# Fitting a nanobody to At3g17800

A glutamate projects from a helix of the target, the chloroplastic UV-B-induced protein At3g17800 of Arabidopsis thaliana, and meets both backbone and side chains of the starting nanobody's CDR3 loop. Every structure, and the effect of every change, comes from prediction rather than measurement.

Target sequence: ASSASNDASSGSSPKPIAPLQLQSPAGQFLSQILVSHPHLVPAAVEQQLEQLQTDRDSQGQNKDSASVPGTDIVLYRRIAELKENERRRTLEEILYALVVQKFMEANVSLVPSVSPSSDPSGRVDTWPTKVEKLERLHSPEMYEMIHNHLALILGSRMGDLNSVAQISKLRVGQVYAASVMYGYFLKRVDQRFQLEKTMKILPGGSDESKTSVEQAEGTATYQAAVSSHPEVGAFAGGVSAKGFGSEIKPSRLRSYVMSFDAETLQRYATIRSREAVGIIEKHTEALFGKPEIVITPEGTVDSSKDEQIKISFGGMKRLVLEAVTFGSFLWDVESHVDARYHFVLN

Starting nanobody: EVQLVESGGGLVKPGGSLRLSCAASGFTFSDHAAAWFRQAPGKEREFVSGISSGGETTYADSVKGRFTISRDNAKNSLYLQMNSLRAEDTAVYYCAAYKLGYLSTYDYWGQGTLVTVSS

Backbone model:
Amino acid sequence: ASSASNDASSGSSPKPIAPLQLQSPAGQFLSQILVSHPHLVPAAVEQQLEQLQTDRDSQGQNKDSASVPGTDIVLYRRIAELKENERRRTLEEILYALVVQKFMEANVSLVPSVSPSSDPSGRVDTWPTKVEKLERLHSPEMYEMIHNHLALILGSRMGDLNSVAQISKLRVGQVYAASVMYGYFLKRVDQRFQLEKTMKILPGGSDESKTSVEQAEGTATYQAAVSSHPEVGAFAGGVSAKGFGSEIKPSRLRSYVMSFDAETLQRYATIRSREAVGIIEKHTEALFGKPEIVITPEGTVDSSKDEQIKISFGGMKRLVLEAVTFGSFLWDVESHVDARYHFVLN
Amino acid sequence: EVQLVESGGGLVKPGGSLRLSCAASGFTFSDHAAAWFRQAPGKEREFVSGISSGGETTYADSVKGRFTISRDNAKNSLYLQMNSLRAEDTAVYYCAAYKLGYLSTYDYWGQGTLVTVSS
Repeated sequence: ASSASNDASSGSSPKPIAPLQLQSPAGQFLSQILVSHPHLVPAAVEQQLEQLQTDRDSQGQNKDSASVPGTDIVLYRRIAELKENERRRTLEEILYALVVQKFMEANVSLVPSVSPSSDPSGRVDTWPTKVEKLERLHSPEMYEMIHNHLALILGSRMGDLNSVAQISKLRVGQVYAASVMYGYFLKRVDQRFQLEKTMKILPGGSDESKTSVEQAEGTATYQAAVSSHPEVGAFAGGVSAKGFGSEIKPSRLRSYVMSFDAETLQRYATIRSREAVGIIEKHTEALFGKPEIVITPEGTVDSSKDEQIKISFGGMKRLVLEAVTFGSFLWDVESHVDARYHFVLN
Repeated sequence: EVQLVESGGGLVKPGGSLRLSCAASGFTFSDHAAAWFRQAPGKEREFVSGISSGGETTYADSVKGRFTISRDNAKNSLYLQMNSLRAEDTAVYYCAAYKLGYLSTYDYWGQGTLVTVSS
């Protein structure tokens, strides 16, 4: 039997609202609500979190079964591991459902997959290249950083979005995932910046980009911090210090980040929960497919084939903006869920 | 939880044969490439043989023609058939599984099983 949706009542086939298909009972339930009554997803999530809390309270406080002598200690441990794995999967899928719901509230459709179309060109980007909705979802200060991120990825082609490149699908997926991580980092920093700005406790001049731009771009402190955090540099595609300085526009948030020591910067650049990392990987895999791998005679992992795709630079921009937005929403959603059901360990 | 558990190690005379097994649990083994590594006392861990998720095999030169890697995805198991064993094959043999992700390469390792080849 085919699945039903609100669009099915009008006689059209449903399109997937997100590339990752949820597998847990909670995830499947939330998926149905996302399609039929998306405004109810937050309430349904609260119900699922309450159930998780109840399960944890009953399990964690019953040490009597762990102390039963001898015969079932192995079985008890295996049962506990299965329940923990199910809890992790449920949390992953709750996070994903909430991120998808945020995209729906913003009236931005997620790209459902990155695969060649039957169109004669063979291009993968059949989605609209207009990105104004995505751009407006971020504070002006955050968008300054996003613009620089795009400039590093697209280079001189920022002004030639109709041109088409043939590029490794794996590479595009890696850039997408790195851009999700970057969006998560940026949102985390931006929230701190906006709070301090509102409370008027920002370091002197941080919100006045025109007065300190040359110092911020040229200081060894910021470049040393970026260089000492390879994951941040990997997002930028390894652009040299000269290219970095020549293409980077003034940014208030960049100036603010320069007040961070290296430990703080690394902490903010790290995804807090395993569940959030898991969702980034699963979402990106759903978009770009599972890479095929081979083990080399040296014992390292390599891609066994180099699938190439055709994508316009406008399509690439759309993907990167979606990825950054996904990461930004993931930070908010992770924080929201952790406040109601504590699961983040670091 | 992810586990790889090796078995089948033991003492064998030169020229003999031994079959190692590795049981995987806690993840979808069929999605992963898998490999055997070995580490002799005082030496670095070295690659022995690998097999892709699709069955393509790779062998280190030192074992080519003598060892055969195989997998049974229905049983979540990896195997190493070792023939014509030599004293230099003495080592702890480790099972590994790999998945190439978009953020990282994820790898899982067993605790190892000892193979001793001596007269």

Numbering runs sequentially along each chain, not by an antibody scheme. The glutamate is target Glu281. Beside it, binder Tyr102 and Leu103 lie among the target's helices, while binder Phe47, Thr58 and Tyr98 meet a pair of strands around target Ile295.

## Trial 1

His32 to Tyr, Ala35 to Arg, Glu56 to Ser, Tyr106 to Trp and Tyr108 to His together are predicted to improve binding, and this design becomes the current lead. In CDR1, Ala35 only grazes target Ile295, whereas the longer arginine lies against it and hydrogen-bonds to the backbone of target Gly299. Trp106 stays against target Glu281 without the tyrosine's hydrogen bond, and the other new residues make no steady contact. Arg35 is a plausible contributor, though it is not isolated.

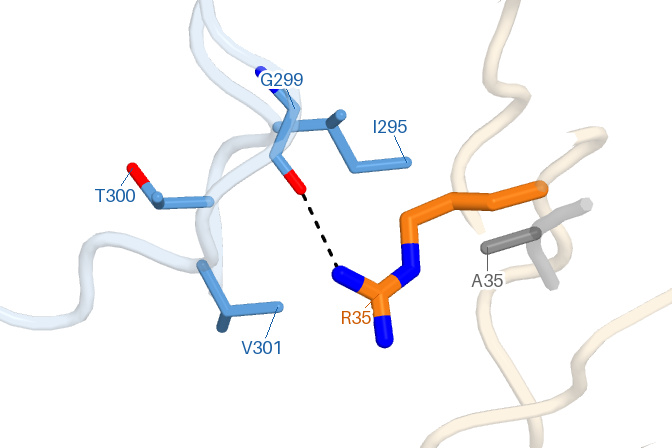
Ala35 to Arg, with the old side chain gray, the new one orange, and target Ile295, Gly299, Thr300 and Val301 blue. In every panel, a dashed line is a polar contact in that particular model; a bond that most other predictions lack is treated as absent in the text.

## Trial 2

Ala97 to Thr scores about level with the current lead and is not kept. Neither side chain at this CDR3 position steadily touches the target.

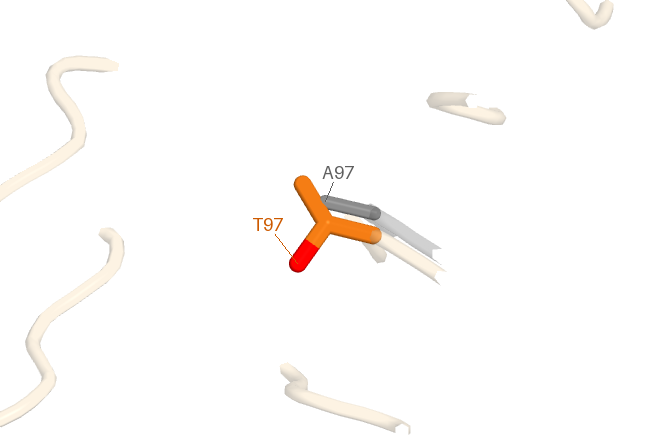
Ala97 to Thr, with no target residue near enough to draw.

## Trial 3

With Thr58 to Gln and Lys99 to Tyr, the modelled interface deteriorates sharply. Gln58, in the framework, keeps the hydrogen bond to target Ile295's backbone and reaches further along that strand. Tyr99 replaces a salt bridge to target Glu285 with hydrogen bonds to it and Glu281. Losing a positive charge beside these acids is a likely cost, although Gln58 may share the blame.

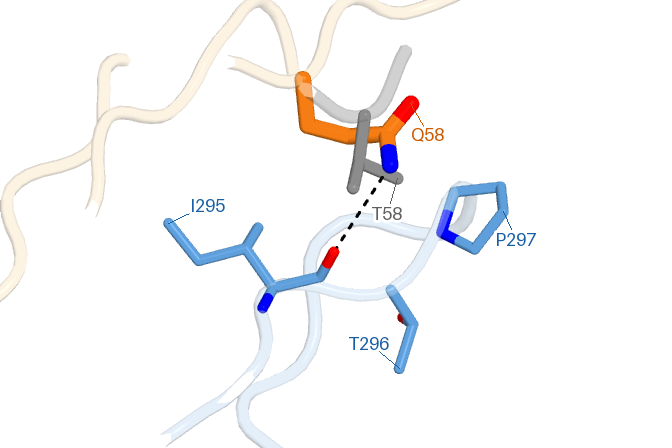
Thr58 to Gln beside target Ile295, Thr296 and Pro297.

## Trial 4

Ala97 to Thr, Lys99 to Arg and Trp106 to Tyr leave predicted binding about the same, so the current lead stands. Arginine preserves the salt bridge to target Glu285, and tyrosine regains its hydrogen bond to target Glu281, with no clear net benefit.

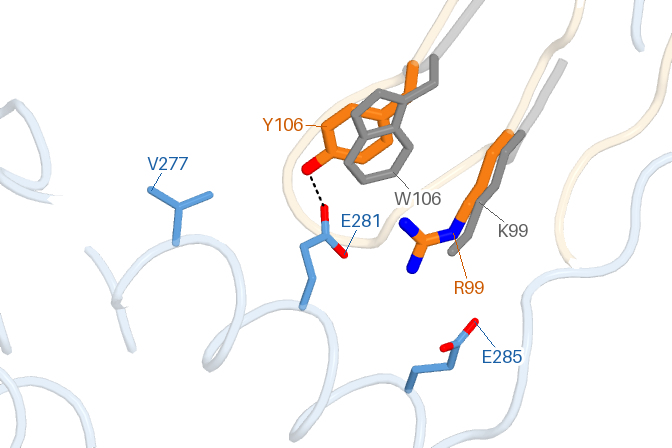
Trp106 to Tyr and Lys99 to Arg with target Val277, Glu281 and Glu285.

## Trial 5

Gly26 to Glu, Thr28 to Asp and Trp106 to Tyr are slightly disfavored by the calculation. Neither new CDR1 acid finds a firm partner: Glu26 only brushes target Asn85, Arg88 and Arg274. Tyr106 again bonds to target Glu281, while binder Thr58 loses its packing against target Ile295. No single cause stands out.

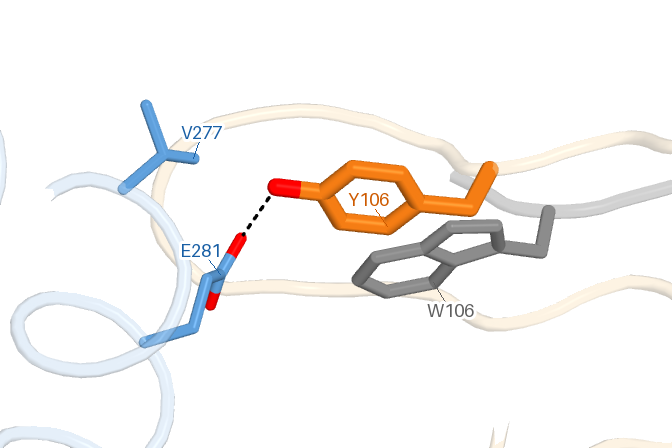
Trp106 to Tyr next to target Val277 and Glu281.

## Trial 6

Lys99 to Arg, alone, is predicted to bind slightly more tightly and is carried forward. The salt bridge to target Glu285 persists, and the backbone of binder Ser104 gains a hydrogen bond to target Glu281. Arginine's broader charged group may hold the bridge while letting the loop settle differently.

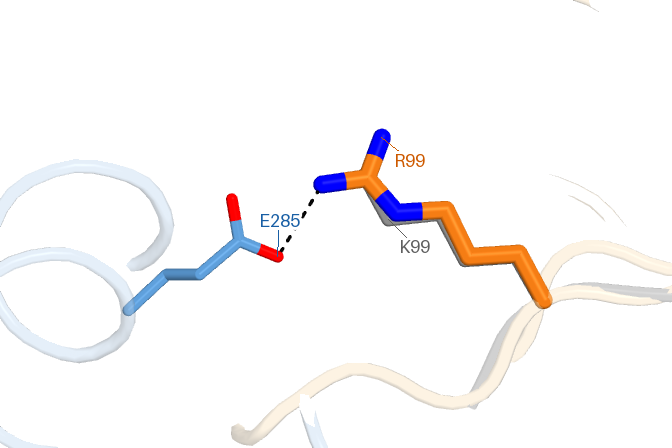
Lys99 to Arg with target Glu285.

## Trial 7

The combination of Ala33 to Thr, Ser52 to Thr and Trp106 to Tyr scores slightly below the current lead. Both threonines rest on target Ile295, but binder Arg35 loses its packing there and binder Phe47 loses target Pro297. The added bulk may simply displace existing contacts.

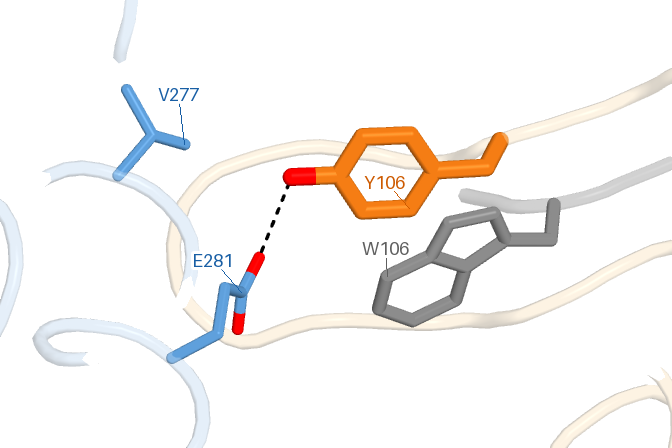
Trp106 to Tyr, shown with target Val277 and Glu281.

## Trial 8

Ser52 to Thr, Ser104 to Pro and Trp106 to Tyr are predicted to impair binding greatly. The backbones of binder residues 102, 103 and 104 all lose their hydrogen bonds to target Glu281, and Tyr106 has no steady contact. Proline lacks a backbone NH and restricts loop shape. It is the main suspect, since the other changes also appear in the much milder trial 7.

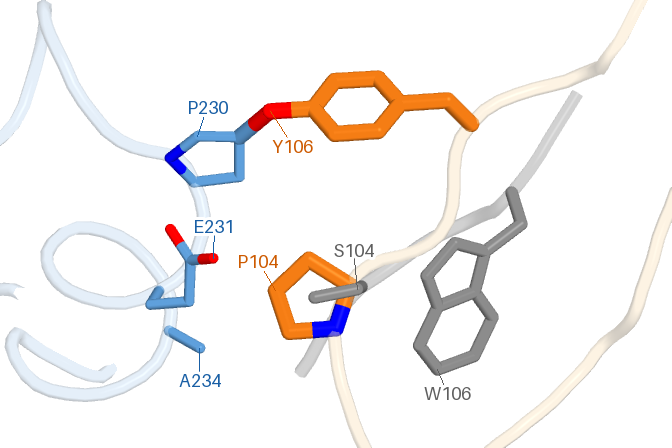
Ser104 to Pro and Trp106 to Tyr, with the old binder laid onto the new pose, near target Pro230, Glu231 and Ala234.

## Trial 9

A design carrying Ala33 to Val, Tyr98 to Leu and Tyr102 to His is predicted to bind far more weakly. Tyr102 fills a pocket lined by target Leu170, Gly173, Gln174, Thr284, Glu285, Phe288 and Pro291. The smaller histidine keeps the hydrogen bonds but, of that lining, touches only Gly173 and Thr284. An underfilled pocket is a reasonable explanation, though the other changes may contribute.

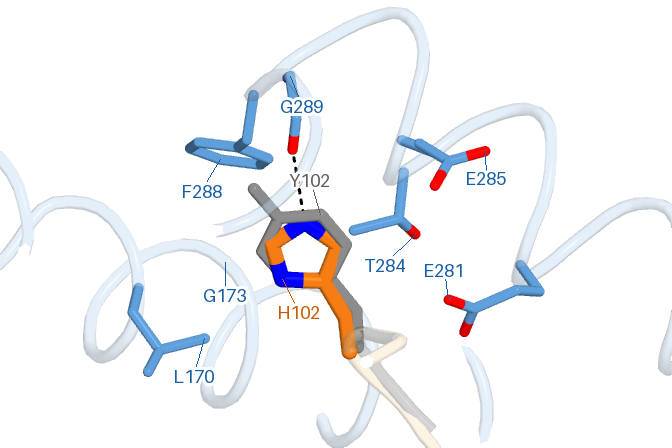
Tyr102 to His among target Leu170, Gly173, Thr284, Phe288 and Gly289.

## Trial 10

The calculation disfavors Arg99 to Lys, Leu103 to Met and Trp106 to Tyr. Methionine gains target Val277 and Glu281 but gives up Ala177, and Tyr106 scarcely reaches target Glu281. Lysine keeps its salt bridge yet reverses the small gain of trial 6, so the loss cannot be assigned to methionine alone.

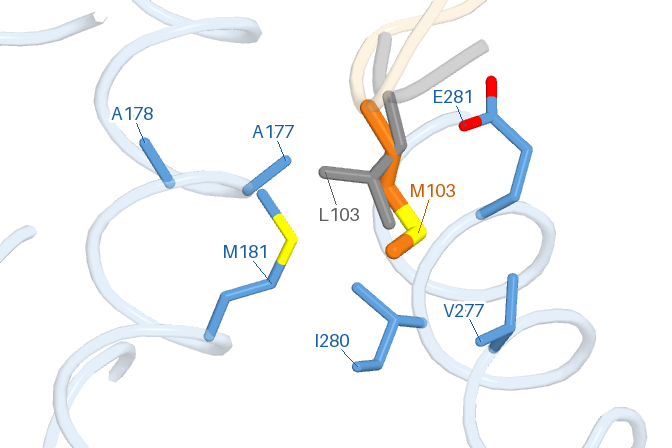
Leu103 to Met with target Ala177, Met181, Val277, Ile280 and Glu281.

## Trial 11

With Ser52 to Thr, Ala97 to Thr, Tyr98 to Phe, Gly101 to Thr and Trp106 to Tyr, the modelled interface improves slightly, and all five enter the current lead. Thr52 leans on target Ile295, and Phe98 keeps the contacts with target Ile293 and Val301. Thr101 and Tyr106 now hydrogen-bond to target Glu281, while the backbone bonds from binder residues 102 to 104 disappear. Hydroxyls apparently can take over from the backbone in satisfying this carboxylate.

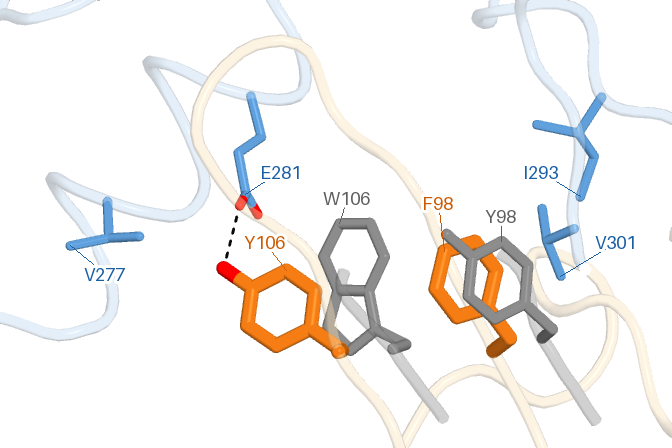
Tyr98 to Phe and Trp106 to Tyr with target Val277, Glu281, Ile293 and Val301.

## Trial 12

Thr58 to Val, Leu100 to His and Leu103 to Phe together score below the current lead. Valine, lacking a hydroxyl, loses the bond to target Ile295's backbone. His100 trades nonpolar contact with target Leu170, Pro291 and Ile293 for a hydrogen bond to target Gln174. Phe103 reaches target His229 and Val277 but leaves Ala177. Any of these losses could matter.

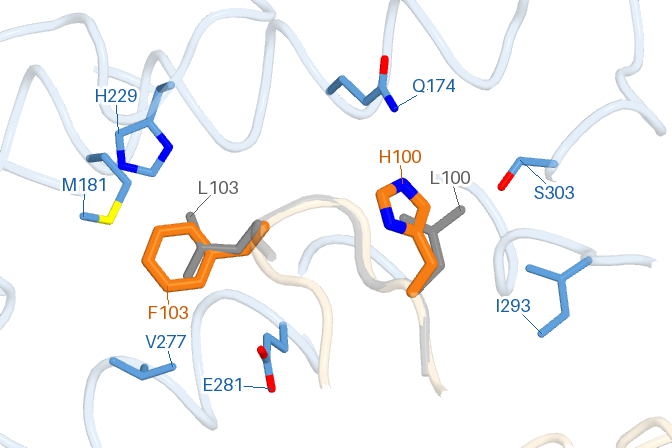
Leu103 to Phe and Leu100 to His near target Gln174, Met181, His229, Val277 and Ile293.

## Trial 13

Phe98 to Met, Thr101 to Met and Tyr102 to Ser are strongly disfavored by the calculation. The nanobody cannot be placed reliably, so its new contacts are unknown. Removing both the pocket-filling ring and a hydroxyl partner of target Glu281 could account for the result.

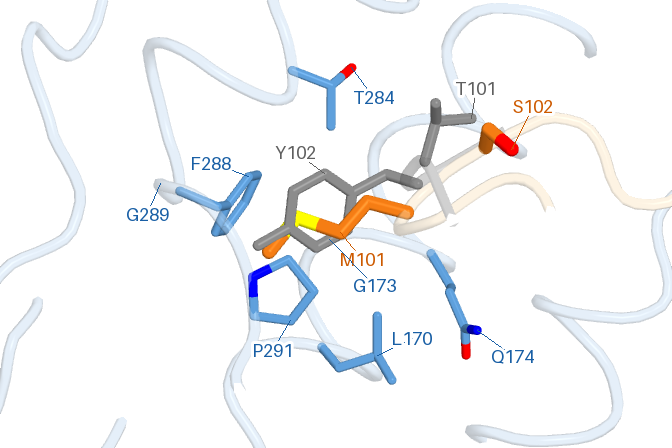
Tyr102 to Ser and Thr101 to Met with target Leu170, Gln174, Thr284, Phe288 and Pro291.

## Trial 14

Arg35 to Leu with Phe98 to Tyr is predicted to bind slightly more weakly. Leucine still touches target Ile295 but cannot supply the hydrogen bond to target Gly299. Either ring at 98 makes the same contacts, which points tentatively to that lost bond.

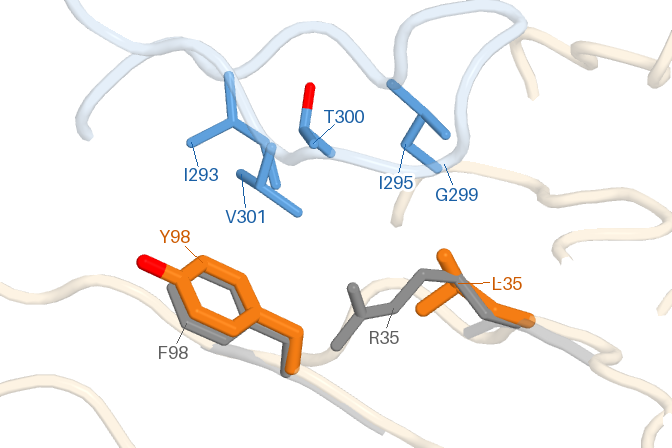
Arg35 to Leu and Phe98 to Tyr beside target Ile293, Ile295, Gly299 and Val301.

## Trial 15

Ser53 to Met, Phe98 to Tyr, Ser104 to Arg, Thr105 to Glu and Asp107 to Glu are slightly favored by the calculation and join the current lead. Met53 gives CDR2 a nonpolar contact with target Ile293. Tyr98 keeps the ring's contacts, Arg104 only skims target Val277 and Glu281, and neither new glutamate engages the target steadily. The gain belongs to the set.

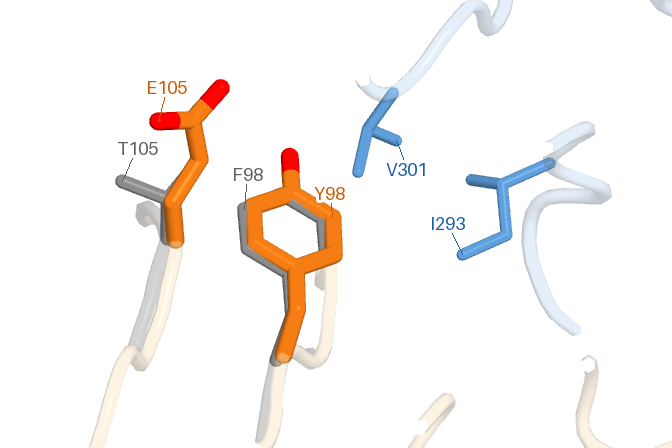
Phe98 to Tyr and Thr105 to Glu with target Ile293 and Val301.

## Trial 16

Met53 to Ser and Glu105 to Asp make little predicted difference and are not adopted. The methionine's contact with target Ile293 vanishes, while position 105 stays out of the interface. This casts doubt on Met53 as the source of the preceding gain.

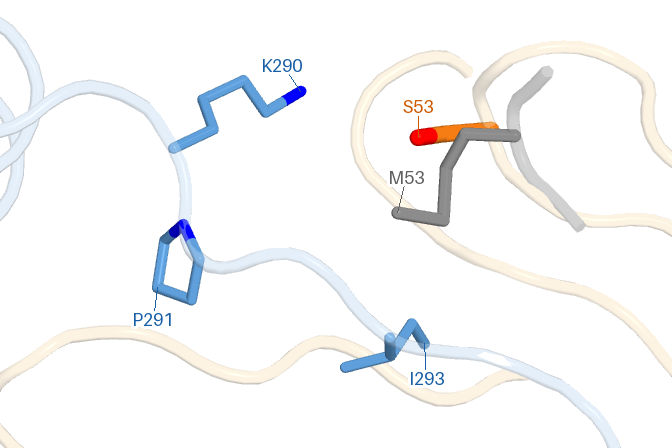
Met53 to Ser near target Lys290, Pro291 and Ile293.

## Trial 17

Leu103 to His scores about the same as the current lead, which stays. Histidine keeps target Met181 and Glu281 but loses Ala177 and Ile280. Binder Thr101 loses its hydrogen bond to target Glu281 as binder Arg99 gains a salt bridge there, perhaps in compensation.

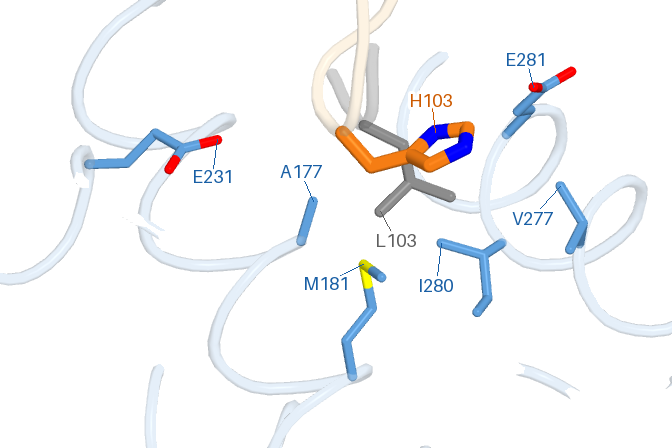
Leu103 to His among target Ala177, Met181, Ile280 and Glu281.

## The resulting design

The best design comes from trial 15. It scores far above the start, and its interface is predicted with confidence.

Final nanobody: EVQLVESGGGLVKPGGSLRLSCAASGFTFSDYAARWFRQAPGKEREFVSGITMGGSTTYADSVKGRFTISRDNAKNSLYLQMNSLRAEDTAVYYCATYRLTYLREYEHWGQGTLVTVSS

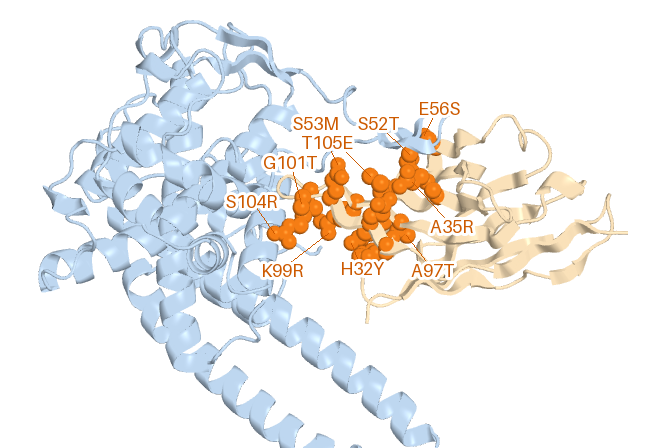
The whole final complex, with the target pale blue, the binder pale orange and side chains that differ from the start as orange spheres.

## What this target wants from a binder

At the helices, the predictions favor a large aromatic at binder position 102, where tyrosine fills the pocket and bonds to target Gly289's backbone. Leu100 and Leu103 supply nonpolar contact on either side, although 103 tolerates histidine. Target Glu281 and Glu285 suit hydrogen-bond donors and positive charge: Thr101, Tyr106 and Arg99, of which only arginine shows a benefit in isolation.

At the strands, the favored designs cover target Ile293, Ile295 and Val301 with binder Phe47, Thr52 and either tyrosine or phenylalanine at 98, while Arg35 and Thr58 bond to the target's backbone.

The largest predicted losses, all from combined changes, argue against shrinking Tyr102, placing proline at 104 or removing the charge at 99. Smaller losses caution against a polar residue at 100, methionine or phenylalanine at 103, and side chains at 35 or 58 that cannot hydrogen-bond.